# Fitting a nanobody to a heavy metal transporter

This site on a heavy metal transporter from Bacillota poses a mixed chemical problem. Methionine and phenylalanine side chains lie beside strands bearing lysines, so a binder has to cover greasy surface while accommodating positive charges and backbone groups that would otherwise bond to water. All structures and outcomes here are computed, and none has been measured at the bench.

Target sequence, possibly a single domain of the protein: MKKIVKIENLDCANCAAKLERALNKIDGVSVNINFMAMKMALECADENYAAAAEEVRAVAARVLPECSFKGL

Starting nanobody: QVQLVESGGGLVQAGGSLRLSCTASGYTDLIDIMAWYRQAPGKERELVAAINKYGNILYADSVKGRFTISRDNTKNTVSLQMDSLKPEDTAVYYCNAVIVPEEEEEDPQFWGQGTQVTVSS

Predicted starting complex, target first:
């Protein structure tokens, strides 16, 4: 599956790159962050989405606690 | 239905300055990102600078500290101040506008016709 997620409060390109690298360390998850569009593409197996979304939220809260993800 | 018109290109000596301007018309309220790209002969088009509606800015490493992008939403204009110009900056410069729908992967883009910038040594 692939889900497009809007990111809020993302204002630093280096921060976006750091978050992308951290999220791509999650097993079974592929993430691409478009800093200028403030969007994230999340890819994972359909059956893993609920677990992947929870892990993405947890990692993001540690790396960029000020950012939020609309619809994740 | 966004139209972009660039101006401000020309011939300048190395070390000189130029200011590019691009005015958008049509459905301009939908534009999220405005950007400048450039293409030199025999090279691929490359991003020079971009600015989004939140004021976030991105520069190519090759122009950082020399170029400044700015945006006037009331005039629907994006500008590129180009200082300390080098012969390597010689290219056609293109204005770009992007509409960013929230939950869509595809972001419609619009391009100007380009303006030539030539930097002589």

Numbering is sequential along each chain and follows no antibody scheme. In the starting model, the binder's CDR1 and CDR2 gather around target F35, M36, A37 and M38, while an acidic CDR3 meets target K2, I4, K39 and K70. Each trial is made from, and compared with, the best design so far, called the parent sequence.

Trial 1. E103->D + E104->Y lowers predicted affinity. In the parent, binder E103 only grazes target I4, and E104 makes a backbone hydrogen bond to target K39. The variant cannot be placed reliably on the target, so the structure does not show which mutation is responsible.

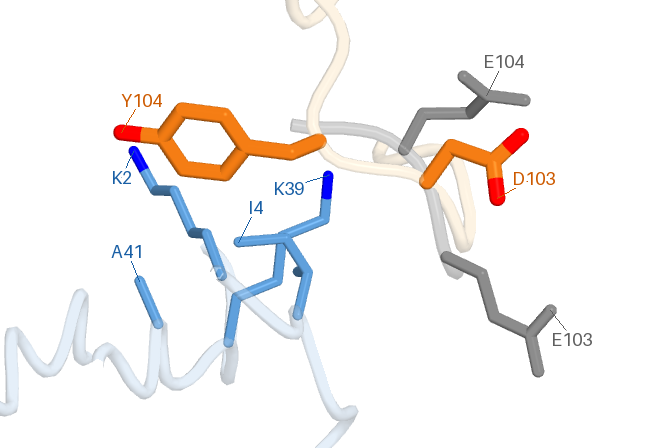
Binder E103->D + E104->Y near target K2, I4, K39 and A41, with old side chains gray, new ones orange and target residues blue. Dashes in these pictures mark polar contacts in a single prediction; the description keeps to bonds found in a majority of the models.

Trial 2. N52->Y gives a large predicted loss. Binder N52 rests against target M36 and hydrogen bonds to its backbone. The tyrosine variant has no dependable pose, but a plausible reading is that a bulky ring cannot reproduce the short amide's bonding geometry.

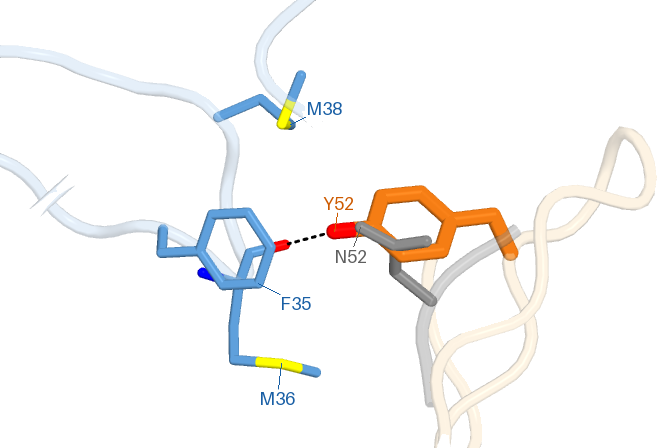
Binder N52->Y beside target F35, M36 and M38.

Trial 3. With E102->V + D107->E, computed binding goes down. Both original binder residues form salt bridges, E102 with target K70 and D107 with target K39. Valine removes one charge and glutamate extends the other by a carbon. Either could matter, and the variant's placement is too uncertain to decide.

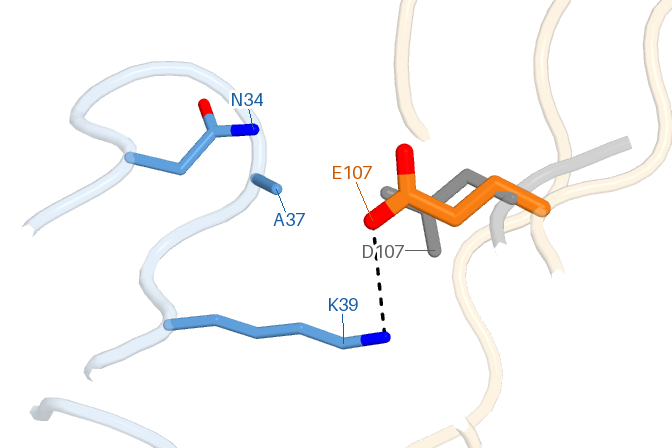
Binder D107->E with target N34, A37 and K39.

Trial 4. I33->Y + E103->N leaves predicted affinity about the same. Binder Y33 covers target M36 and A37 as isoleucine does, and N103 still only brushes target I4. Elsewhere, binder Y54 and P101 lose their hydrogen bonds and L58 leaves target M36, with no evident cost. The parent sequence stays.

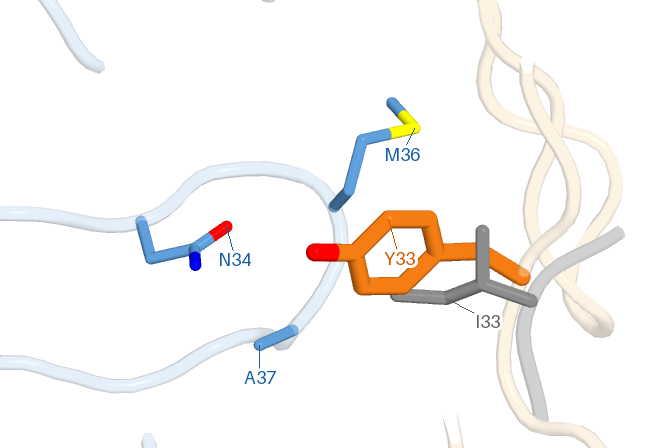
Binder I33->Y next to target N34, M36 and A37.

Trial 5. E105->W makes no appreciable difference to computed binding. Binder E105 lies against target K2 and I4 and forms a salt bridge with K2. Tryptophan instead spreads across target I4, N32, I33, N34, K39, M40 and A41, while binder A50 loses touch with target M36. The broader packing may just offset what is given up, and the mutation is not kept here.

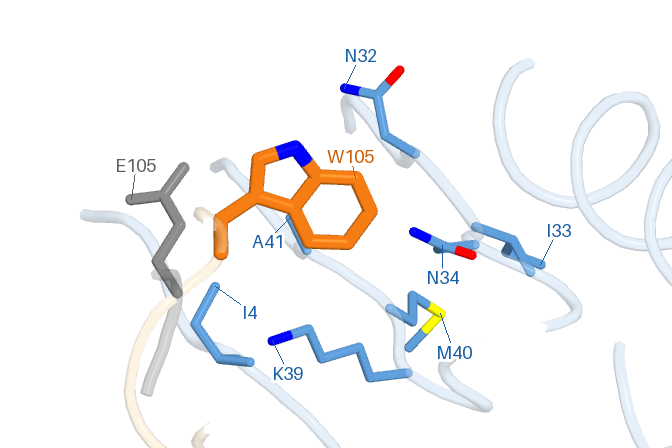
Binder E105->W among target I4, N32, I33, N34, K39, M40 and A41.

Trial 6. V100->S is neither a predicted gain nor a loss. Binder V100 packs against target A37 and K39, whereas serine hydrogen bonds to K39. Binder L58 also picks up target F35, and A50 releases target M36. This looks like an even exchange, and valine stays.

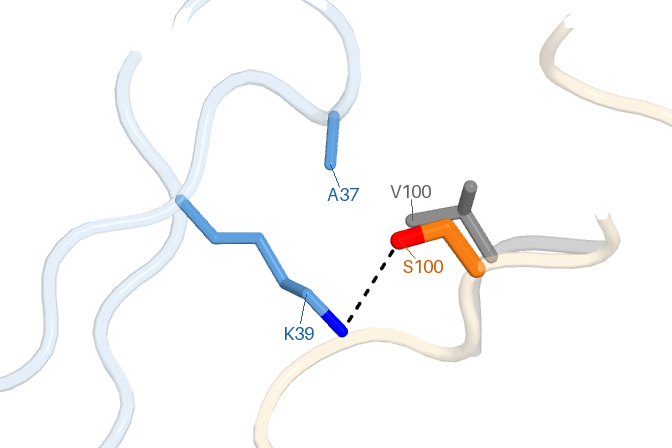
Binder V100->S with target A37 and K39.

Trial 7. E103->F raises predicted affinity. The binder's glutamate hardly reaches target I4, but phenylalanine lies against target K70, probably using the hydrocarbon stretch of the lysine. Binder L58 gains contact with target F35, although Y54 loses its hydrogen bond to target K6. F103 joins the parent sequence.

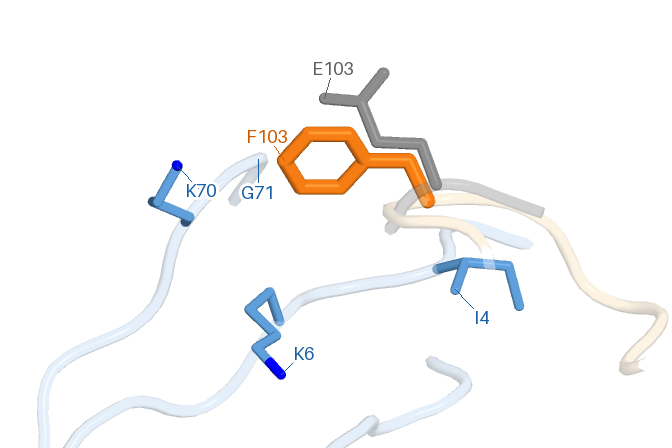
Binder E103->F near target I4, K6, K70 and G71.

Trial 8. F103->G makes a poorer predicted binder. Contact with target K70 disappears, leaving only a glancing touch on target I4. That supports a contribution from the ring, though glycine may also loosen the loop.

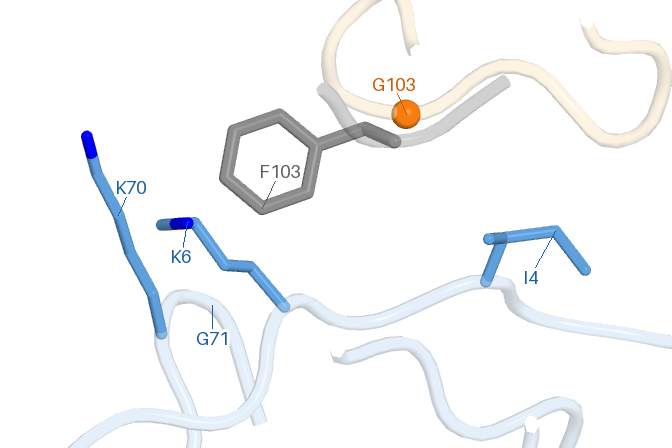
Binder F103->G near target I4, K6, K70 and G71.

Trial 9. Computed binding goes down sharply with N52->A + D107->S. Alanine lacks the amide that bonds to the backbone of target M36, and serine lacks the charge that pairs with target K39. No trustworthy pose emerges, and the loss cannot be divided between the two mutations.

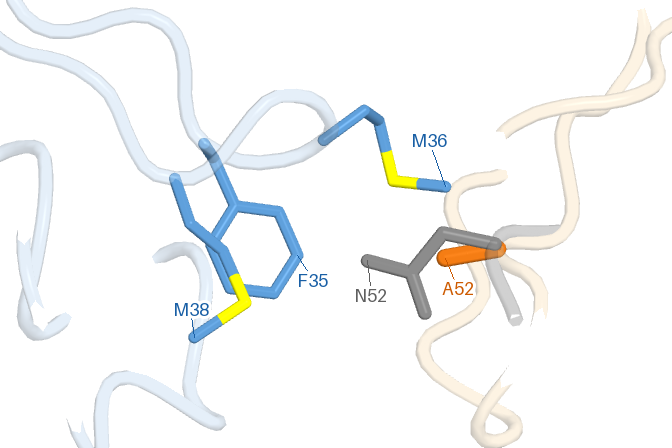
Binder N52->A, laid onto the parent's pose, with target F35, M36 and M38.

Trial 10. N56->K + L58->M is a predicted loss. Binder N56 hydrogen bonds to the backbone of target L10 and touches target D11 and F35. Lysine keeps the F35 contact but trades the backbone bond for a salt bridge with D11, while binder M58 retains leucine's contacts with target F35 and M36. The salt bridge may be a poor substitute, although the more flexible methionine could also cost something.

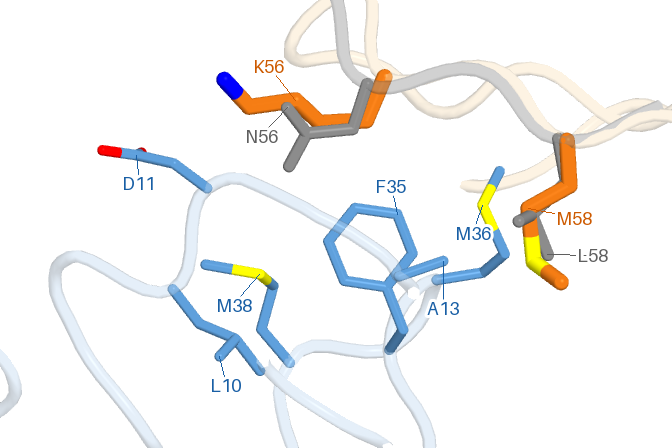
Binder N56->K + L58->M with target L10, D11, A13, F35, M36 and M38.

Trial 11. After Y54->N, predicted affinity is essentially unchanged. Both binder side chains rest on target M38, which suggests that this contact does not require an aromatic ring. The parent sequence keeps its tyrosine.

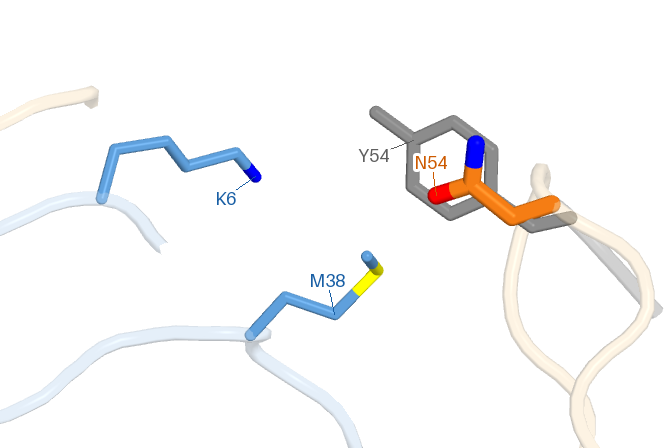
Binder Y54->N beside target K6 and M38.

Trial 12. Y54->Q + P101->L yields a better predicted binder. Binder Q54 still lies on target M38, and L101 preserves the backbone hydrogen bond to target K39, so the contacts do not explain the gain. Replacing proline might let CDR3 settle differently, but neither mutation is tested alone. Both are carried forward.

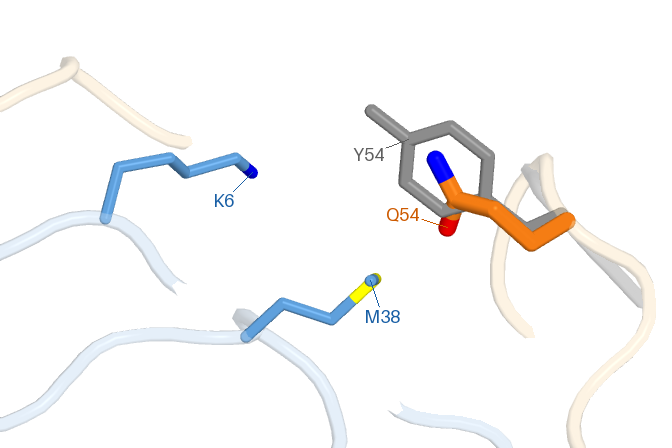
Binder Y54->Q beside target K6 and M38.

Trial 13. With E104->N + E105->R, predicted affinity is much lower. In the parent, binder E104 bonds through its backbone to target K39, and E105 pairs with target K2. The variant has no reliable placement. Removing two acids and adding a positive charge near these lysines is a likely source of trouble.

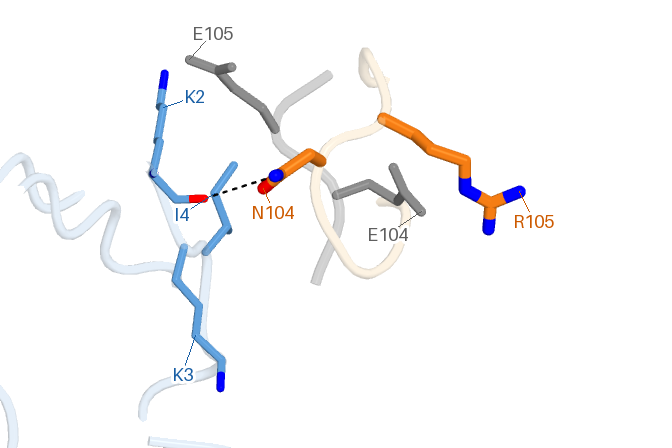
Binder E104->N + E105->R near target K2, K3 and I4.

Trial 14. E102->S brings a large predicted loss. Binder E102 leans on target K6 and forms a salt bridge with target K70. Serine is short and neutral, so lost reach and charge are a reasonable explanation, although the variant's structure is too uncertain to confirm it.

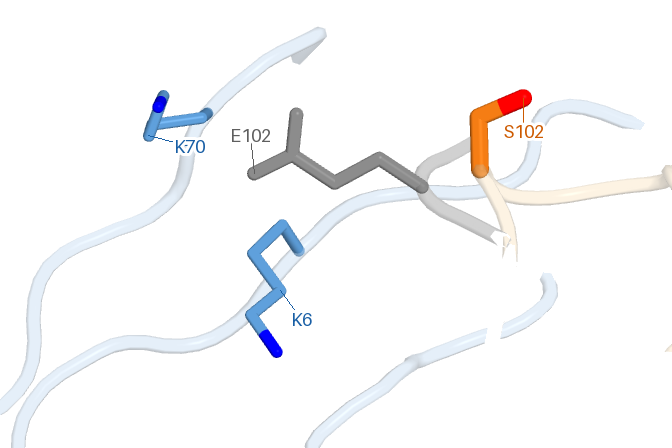
Binder E102->S, laid onto the parent's pose, with target K6 and K70.

Trial 15. N52->V sends computed binding far down. Valine still touches target M36 but cannot hydrogen bond to its backbone. Binder Q54 also leaves target M38, and N56 loses both its bond to target L10 and its contact with target F35. The asparagine at 52 therefore seems to hold much of CDR2 in position.

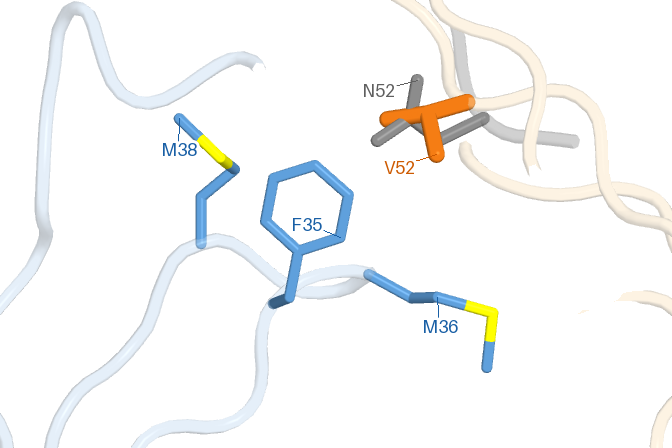
Binder N52->V with target F35, M36 and M38.

Trial 16. Q54->E + D107->T makes a much poorer predicted binder. Binder E54 stays on target M38, but T107 scarcely reaches target K39, so that salt bridge is gone. Binder E102 also slips off target K6. The missing bridge is the most visible suspect, though the new charge at 54 cannot be excluded.

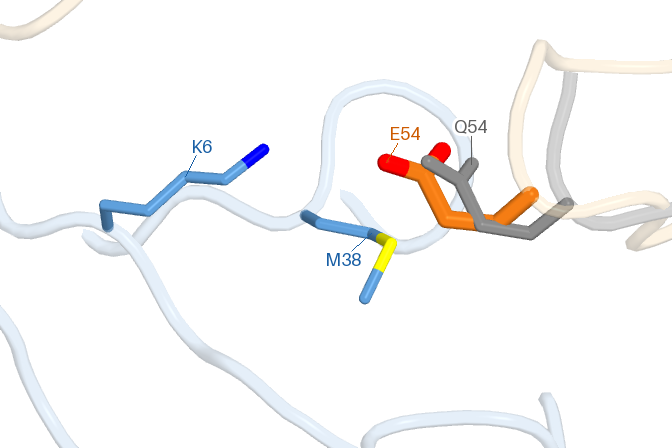
Binder Q54->E beside target K6 and M38.

Trial 17. E105->W, made in the current parent sequence, gives a predicted gain. Tryptophan gives up the salt bridge to target K2 but keeps packing against K2 and I4, and adds target N32, I33, N34, K39, M40 and A41. Binder E102 loses contact with target K6, and F103 with target K70. The same mutation is neutral in trial 5, where the ring misses K2, so the intervening mutations may help to seat it. W105 is retained.

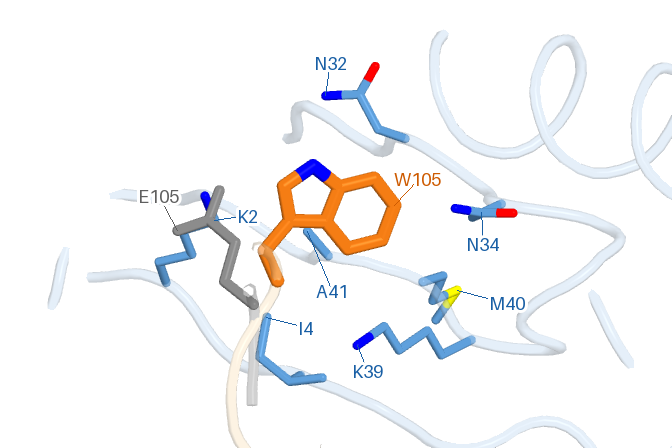
Binder E105->W among target K2, I4, N32, N34, K39, M40 and A41.

Trial 18. Predicted affinity is lower with N52->L + N56->S. Binder L52 touches target M36 without the backbone hydrogen bond, and S56 makes no lasting contact where asparagine reaches target L10, D11 and F35. Binder I33 also comes off target A37. Losing both of these bonds to the target backbone probably contributes.

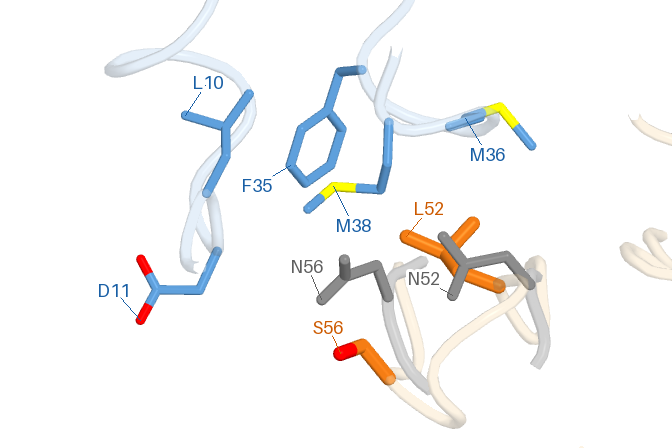
Binder N52->L + N56->S with target L10, D11, F35, M36 and M38.

Trial 19. For L58->F, computed binding goes down. The binder's leucine nestles against target F35 and M36, whereas phenylalanine only skims target A13 and M36. Binder A50 regains contact with M36, apparently too little to compensate. The flat, larger ring seems to fit this spot less well, and leucine stays.

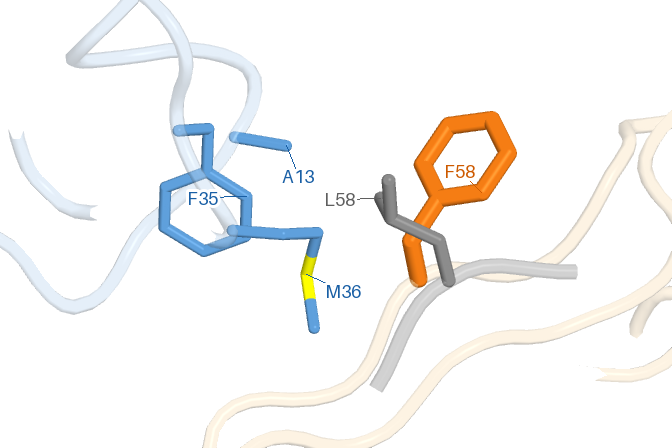
Binder L58->F near target A13, F35 and M36.

The best design overall is that of trial 17, which carries Y54->Q + P101->L + E103->F + E105->W. Its predicted affinity is far higher than that of the start, and its interface is modelled with confidence.

Final nanobody: QVQLVESGGGLVQAGGSLRLSCTASGYTDLIDIMAWYRQAPGKERELVAAINKQGNILYADSVKGRFTISRDNTKNTVSLQMDSLKPEDTAVYYCNAVIVLEFEWEDPQFWGQGTQVTVSS

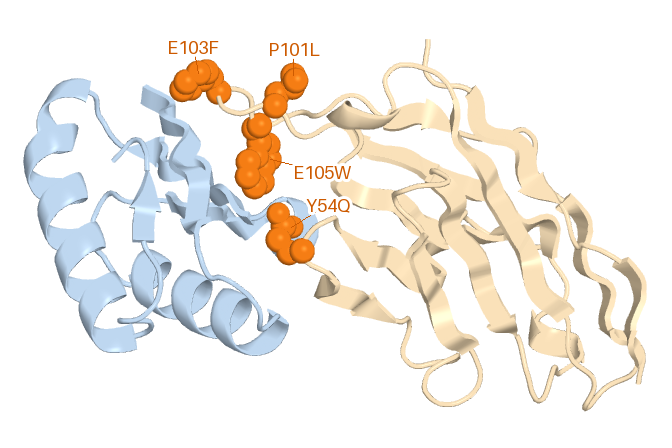
The whole final complex, with the target pale blue, the binder pale orange and side chains that differ from the start as orange spheres.

Around target F35 and M36, the predictions favor short amides that bond to the target backbone, flanked by moderately sized hydrophobic side chains. Binder N52 is the clearest case, since every variant replacing it does worse. N56 makes a similar bond to target L10, though it is only changed alongside another residue. Leucine suits binder position 58 better than phenylalanine. Positions 33 and 100 appear more tolerant, and 54 accepts tyrosine or a neutral amide against target M38.

Along the strands, the predictions favor a CDR3 that combines broad packing with well-placed acids. Binder L101 and E104 make backbone hydrogen bonds to target K39, D107 pairs with its charge, and W105 covers the neighboring surface, an advantage seen with Q54, L101 and F103 already present. Binder E102 and F103 are worth keeping on the evidence of single mutations, although neither has a steady contact in the final model. The changes to avoid are those that give up CDR2's bonds to the target backbone, remove the acids at 102 or 107, or turn the 104 and 105 pair positive beside the target's lysines.